# Substitutions in a minibinder against Aeoliella bacteriophage N4 adsorption protein B

Target sequence, possibly a single domain of the protein: MEFGFYLYQRGIITSEQLVEAQMLQSDSKLPLGVLAMESGKLDVRDVLSILRVQSDLPQDRFGDIAVELGLMTRRDLAELLLEQSDRRRRITECLVELDFMTQQQVDEELAAFRRDRERRGSGRVQRVVKKGSTPAEILQQAATR

Starting minibinder, 74 residues: MSDEETKEFVEEVIEEIREILQEPVSEEVLEYIAALIKYLIDKLAKRGMKELVEELKRLSKEVYKQIRKAREER

Folding the sequences together gives this model.
């Protein structure tokens, strides 16, 4: 059970507040262009060149255009997609930004959630082997968005 | 890079963004442009370049209007 849904089931947030936080989480994902600039793989002019091509070819993805233009490699793209996944904002950060919860409330409820999960879960947490976690599968997943 | 060189560069970027926006563009492109503007605002605000920041904020508002319109039409 995800933490956002746990908060809803406990009556701490409403379903509308949960949906708004989930929408903010989706909208706040860092675009590949920003990550590429931060890592030094692209500069601002590179990003604009890619966006100009993408505006003419709306079915083509930013990362694929960047590779086709020779501005980065497929390895670079795979690394950026992994970083994008790692830096996705948590639902709790969105709830605090929207003033639906304070940081103190989040900390208290997260601790309670972890205790509840340990009580239901048996034994130690196992390392999760992610299905579809290869670079190619990550690229495919990002490309569908 | 000097403040004057940065100003010229950012003004070129703003003009290029406006050129892209002269024709309808996908929601995905709009979201990338909004994120690029936010990135520039953050960097320029840290350098105290208030006039450029205000111009970028106005451009960002225009982009978000288009994003909301595109989402309503889905």
């Amino acid at each position: 059970m995800e933490f956002g849904f746990y908060l809803y089931q406990r009556g701490i947030i409403t379903s509308e507040q949960l949906v708004e936080a989930q929408m903010l989480q989706s909208d706040s994902k860092l675009p590949l262009g920003v990550l590429a600039m931060e890592s030094g793989k692209l500069d601002v002019r590179d990003v604009l060149s890619i966006l100009r091509v993408q505006s003419d070819l709306p079915q083509d993805r930013f990362g694929d255009i960047a590779v086709e233009l020779g501005l980065m490699t497929r390895r670079d793209l795979a690394e950026l997609l992994l970083e994008q996944s790692d830096r996705r904002r948590r639902i709790t950060e969105c709830l605090v930004e929207l003033d639906f919860m304070t940081q103190q409330q989040v900390d208290e409820e997260l601790a309670a959630f972890r205790r509840d999960r340990e009580r239901r879960g048996s034994g130690r947490v196992q390392r999760v082997v992610k299905k579809g976690s290869t670079p190619a599968e990550i690229l495919q997943q990002a490309a569908t968005r | 890079m000097s403040d004057e060189e940065t100003k010229e560069f950012v003004e070129e970027v703003i003009e290029e963004i406006r050129e892209i926006l002269q024709e309808p563009v996908s929601e995905e492109v709009l979201e990338y442009i909004a994120a690029l503007i936010k990135y520039l605002i953050d960097k320029l605000a840290k350098r105290g370049m208030k006039e450029l920041v205000e111009e970028l904020k106005r451009l960002s508002k225009e982009v978000y209007k288009q994003i909301r319109k595109a989402r309503e039409e889905r």

The site on adsorption protein B was largely helical. Target Pro31, Met37, Val44, Leu48, Leu51 and Phe62 formed a nonpolar surface bordered by Arg45, Arg52, Gln54, Ser55 and Asp56. The binder covered it with the first two of its three helices and their connecting loop.

All structures and binding effects here were computed, not measured. Each step modified the baseline, the best design up to that point, and was compared with it. Substitutions always refer to the binder.

## Step 1: Glu16Phe and Arg71Phe

Glu16Phe with Arg71Phe was predicted to be harmful. In helix 1, binder Glu16 had lain against target Leu48 and formed a salt bridge with Arg52, while binder Arg71 in helix 3 had no consistent partner. Losing the bridge may have mattered, but the variant could not be placed reliably, and neither substitution was tested alone.

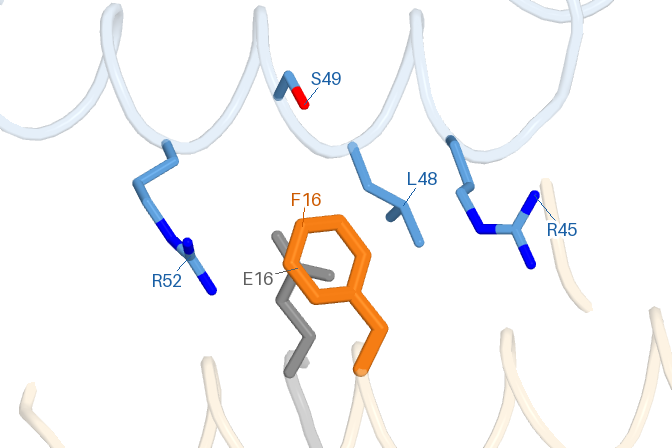
Glu16Phe near target Arg45, Leu48 and Arg52, with the old side chain gray, the new one orange and target residues blue. Throughout, dashed lines are the polar contacts of just the one model drawn; the discussion ignores those that don't recur across predictions.

## Step 2: Phe9Ala

Phe9Ala was expected to reduce affinity. The helix 1 phenylalanine had rested on target Val44 and Arg45, whereas alanine made no lasting contact. A methyl group was probably too short to reach that surface.

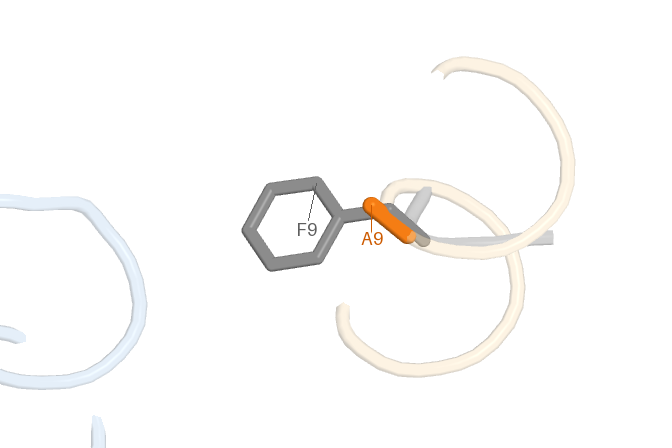
Phe9Ala, with the old binder overlaid on the new pose and no target residue close enough to draw.

## Step 3: Glu16Lys and Tyr32Phe

Together, Glu16Lys and Tyr32Phe were predicted to be very harmful. Lysine reversed the charge that had paired with target Arg52, and phenylalanine removed the hydroxyl from a helix 2 ring that had touched target Pro31, Leu51 and Phe62. Charge repulsion was a plausible cause, but the pose was uncertain and the two effects could not be separated.

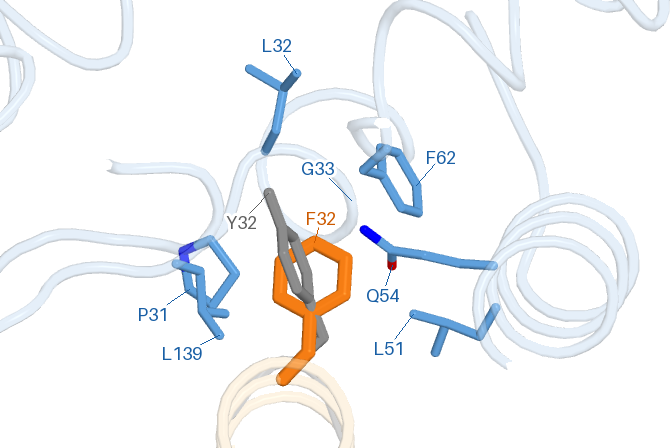
Tyr32Phe among target Pro31, Leu32, Gly33, Leu51 and Phe62.

## Step 4: Glu28Tyr

Glu28Tyr lowered the expected affinity. The helix 2 glutamate had hydrogen-bonded to target Gln54, and tyrosine found no stable partner. Elsewhere, binder Tyr32 gained a hydrogen bond to the target Leu32 backbone, and binder Glu23 no longer sat near the like-charged target Asp56, but these changes apparently did not compensate.

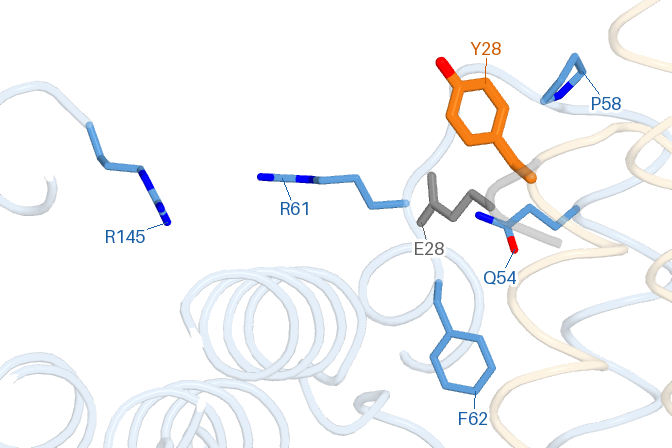
Glu28Tyr near target Gln54, Pro58, Arg61 and Phe62.

## Step 5: Glu28Arg

Glu28Arg was also predicted to be harmful. Arginine exchanged the hydrogen bond with target Gln54 for one with the backbone of target Pro58. Both replacements had given up Gln54, suggesting that this particular polar contact was worth keeping. The starting design remained the baseline.

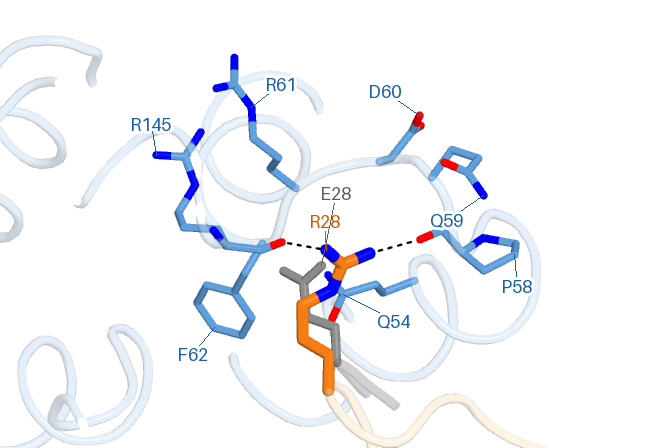
Glu28Arg beside target Gln54 and Pro58 through Phe62.

## Step 6: Lys38Gln

Lys38Gln was predicted to be helpful and entered the baseline. The helix 2 lysine had made no persistent contact, and glutamine only grazed target Glu93 and Gln103. Such light contacts did not clearly explain the gain.

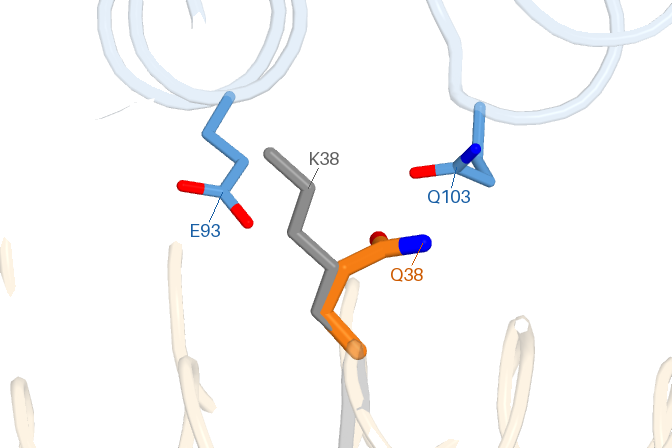
Lys38Gln near target Glu93 and Gln103, with the old binder overlaid on the new pose.

## Step 7: Asp42Gln

Asp42Gln was expected to reduce affinity and was dropped. In the new baseline, this helix 2 aspartate formed a salt bridge with target Arg90. Neutral glutamine lost that contact, and the bridge from binder Arg71 to target Glu97 also disappeared. The aspartate may have helped secure this charged part of the interface.

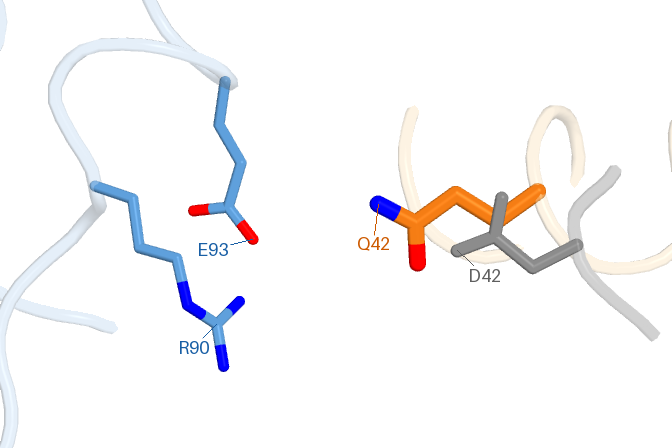
Asp42Gln beside target Arg90 and Glu93.

## Step 8: Tyr32Asp

Tyr32Asp was predicted to be harmless, but offered no gain and was not kept. Tyrosine had contacted target Pro31, Leu32, Leu51 and Phe62 and hydrogen-bonded to the Leu32 backbone. Aspartate retained only the Leu51 contact, so the aromatic ring seemed less important than its packing implied.

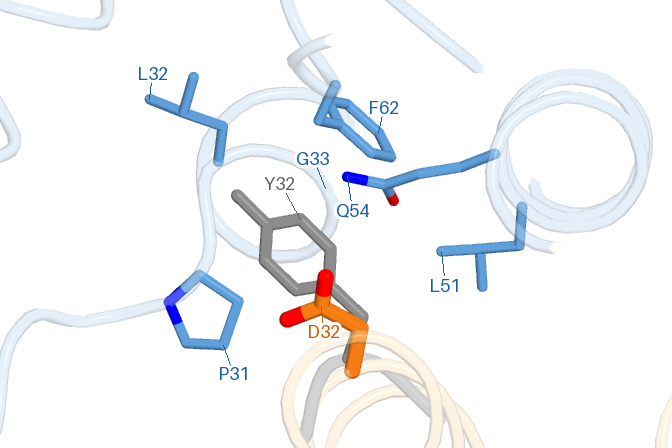
Tyr32Asp among target Pro31, Leu32, Leu51 and Phe62.

## Step 9: Val13Ile and Asp42Glu

The combination of Val13Ile and Asp42Glu was predicted to be harmful. In helix 1, isoleucine covered target Val44 and Leu48 as valine had. Glutamate at binder position 42 lost the bridge to target Arg90 and lay near the like-charged target Glu93. Its extra methylene may have misplaced the charge, although a cost from isoleucine could not be excluded.

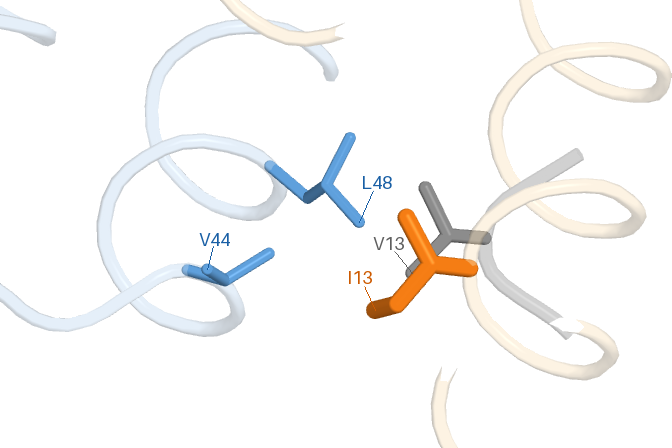
Val13Ile beside target Val44 and Leu48.

## Step 10: Val13Ser and Glu28Ala

Val13Ser with Glu28Ala was expected to reduce affinity sharply. Small, polar serine only brushed target Val44 and Leu48, where valine had packed, and alanine lost the hydrogen bond to target Gln54. Either loss could have contributed, and a new contact between binder Ile17 and target Leu48 did not rescue the design.

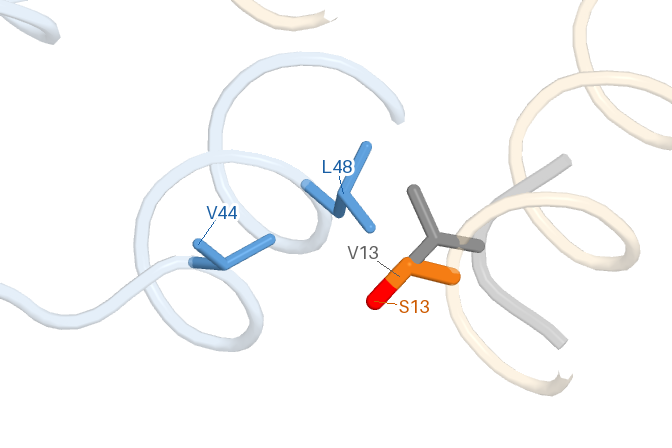
Val13Ser beside target Val44 and Leu48.

## Step 11: Ile33Tyr

Ile33Tyr was predicted to be very harmful. In helix 2, tyrosine packed against target Leu51, which isoleucine had scarcely reached, and binder Tyr39 gained contact with target Val44. However, binder Val13 lost its packing against Val44, while binder Glu19 and Ile20 lost their salt bridge and packing, respectively, with target Arg52. The bulky ring probably displaced helix 1.

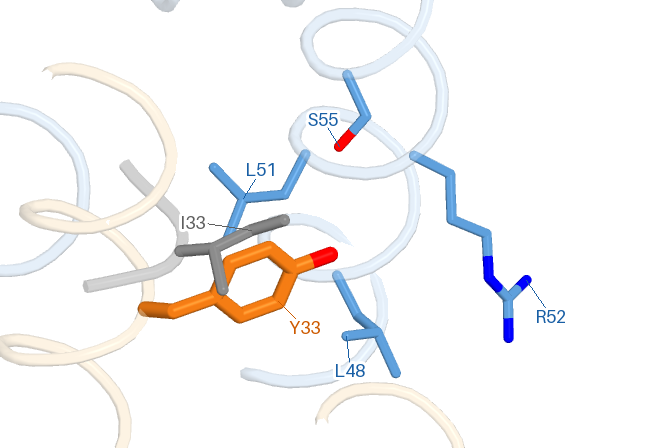
Ile33Tyr near target Leu48, Leu51, Arg52 and Ser55.

## Step 12: Tyr32Gln

Tyr32Gln was expected to enhance affinity and joined Lys38Gln in the baseline. Glutamine kept the packing against target Pro31, Leu51 and Phe62, but hydrogen-bonded to the backbone of target Gly33 instead of Leu32. Binder Arg68 also gained a hydrogen bond to the target Val96 backbone and contact with Glu97. A flexible, neutral amide, longer than aspartate and slimmer than tyrosine, may have suited this mix of nonpolar surface and exposed backbone.

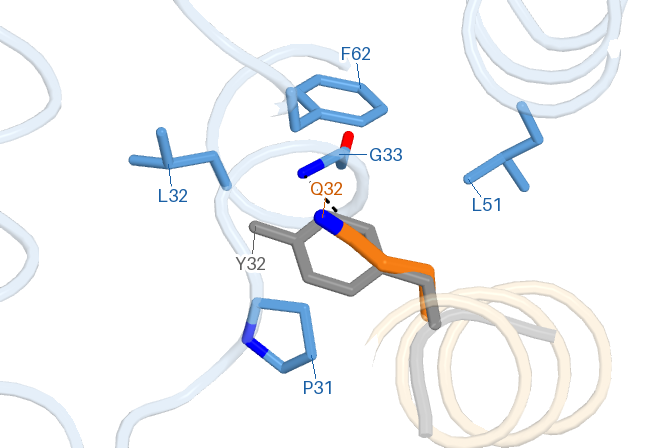
Tyr32Gln among target Pro31, Leu32, Gly33, Leu51 and Phe62.

## Step 13: Glu23Lys and Leu40Ile

Glu23Lys with Leu40Ile was predicted to be helpful, and both were carried forward. The loop glutamate had lacked a regular partner in the baseline, whereas lysine lay against target Ser55 and formed a salt bridge with Asp56. In helix 2, isoleucine settled onto target Val44, which leucine had only skimmed. Binder Arg68 lost its contacts with target Val96 and Glu97. The gain could have come from charge pairing, closer packing or both.

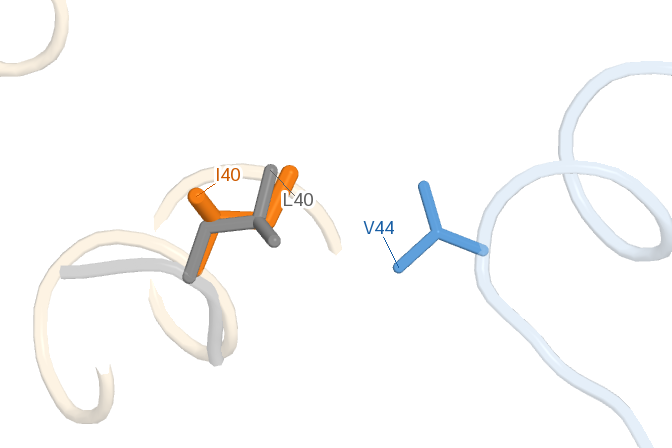
Leu40Ile beside target Val44.

## Step 14: Lys65Gln

Lys65Gln left the expected affinity essentially unchanged and was not adopted. Neither side chain at this helix 3 position engaged the target consistently, which fitted the neutral result.

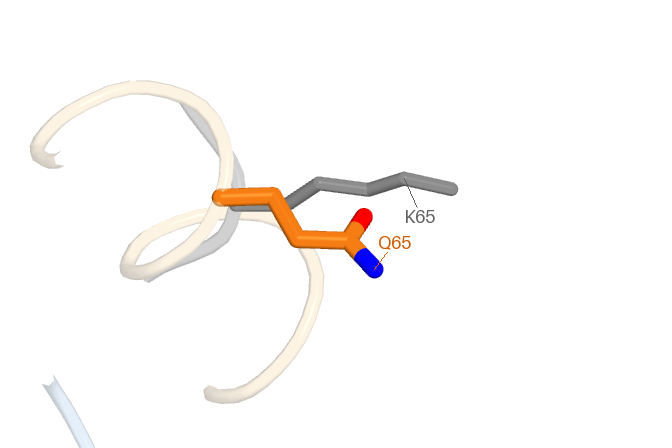
Lys65Gln, with no target residue close enough to draw.

## Step 15: Tyr64His

Tyr64His was predicted to be harmless, and the baseline stood. Histidine gave up the helix 3 tyrosine's packing against target Val96 and Glu97, while binder Arg74 gained a salt bridge with target Asp27. The changes may have offset each other, or both may have mattered little.

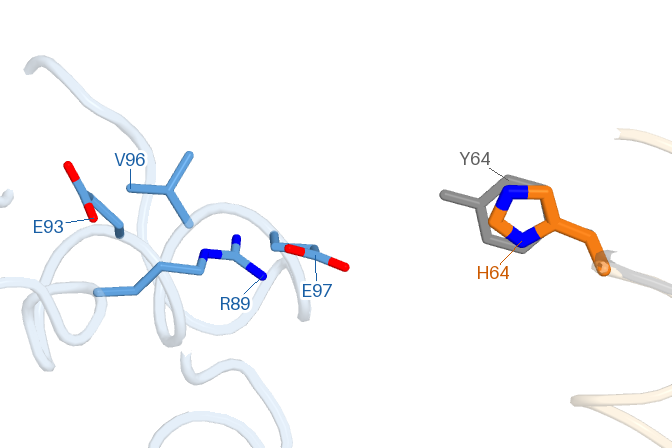
Tyr64His near target Arg89, Glu93, Val96 and Glu97.

## Step 16: Ile20Leu and Ala70Val

Ile20Leu and Ala70Val together were predicted to be neutral and were not retained. Leucine preserved the helix 1 packing against target Leu51 and Arg52, although binder Glu19 lost its bridge to that arginine. Binder position 70, in helix 3, made no sustained contact with either side chain.

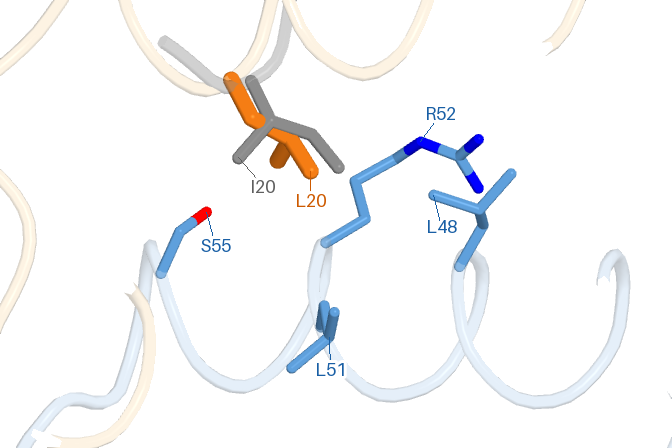
Ile20Leu near target Leu48, Leu51, Arg52 and Ser55.

## The design with Glu23Lys, Tyr32Gln, Lys38Gln and Leu40Ile

The best design overall: MSDEETKEFVEEVIEEIREILQKPVSEEVLEQIAALIQYIIDKLAKRGMKELVEELKRLSKEVYKQIRKAREER

It was predicted to bind far better than the starting design, and its interface was modelled with confidence.

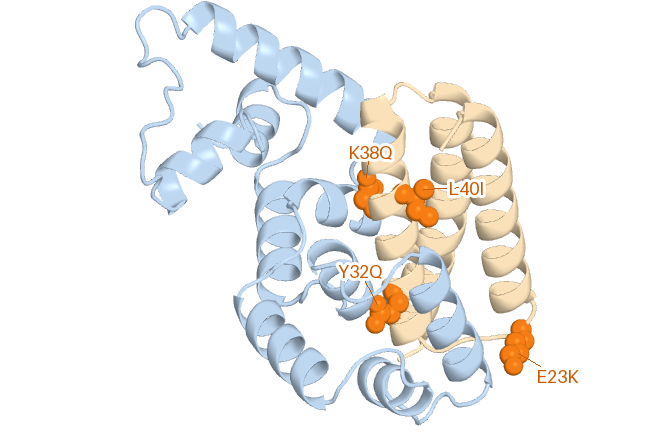
The whole final complex, with the target pale blue, the binder pale orange and side chains that differ from the start as orange spheres.

## What the predictions favored

The predictions favored a nonpolar core over target Met37, Val44, Leu48 and Leu51. The binder supplied a large side chain at Phe9, aliphatic ones at Val13, Ile20, Leu36 and Ile40, and a ring at Tyr39, though positions 36 and 39 were never varied. Glutamine was preferred at binder position 32, where it combined packing with a backbone hydrogen bond, and at 38, for less evident reasons.

Around that core, they favored well-placed polar partners: binder Glu28 for target Gln54, binder Asp42 for target Arg90 and, on paired evidence only, binder Lys23 for target Asp56. Acidic helix 1 residues faced target Arg45 and Arg52, while helix 3 tolerated the changes at 64, 65 and 70.

The predictions argued against shrinking binder Phe9 to alanine, placing a bulky ring at 33, or replacing Glu28 or Asp42. Serine at 13 and replacement of Glu16 also looked risky, but were seen only alongside other substitutions.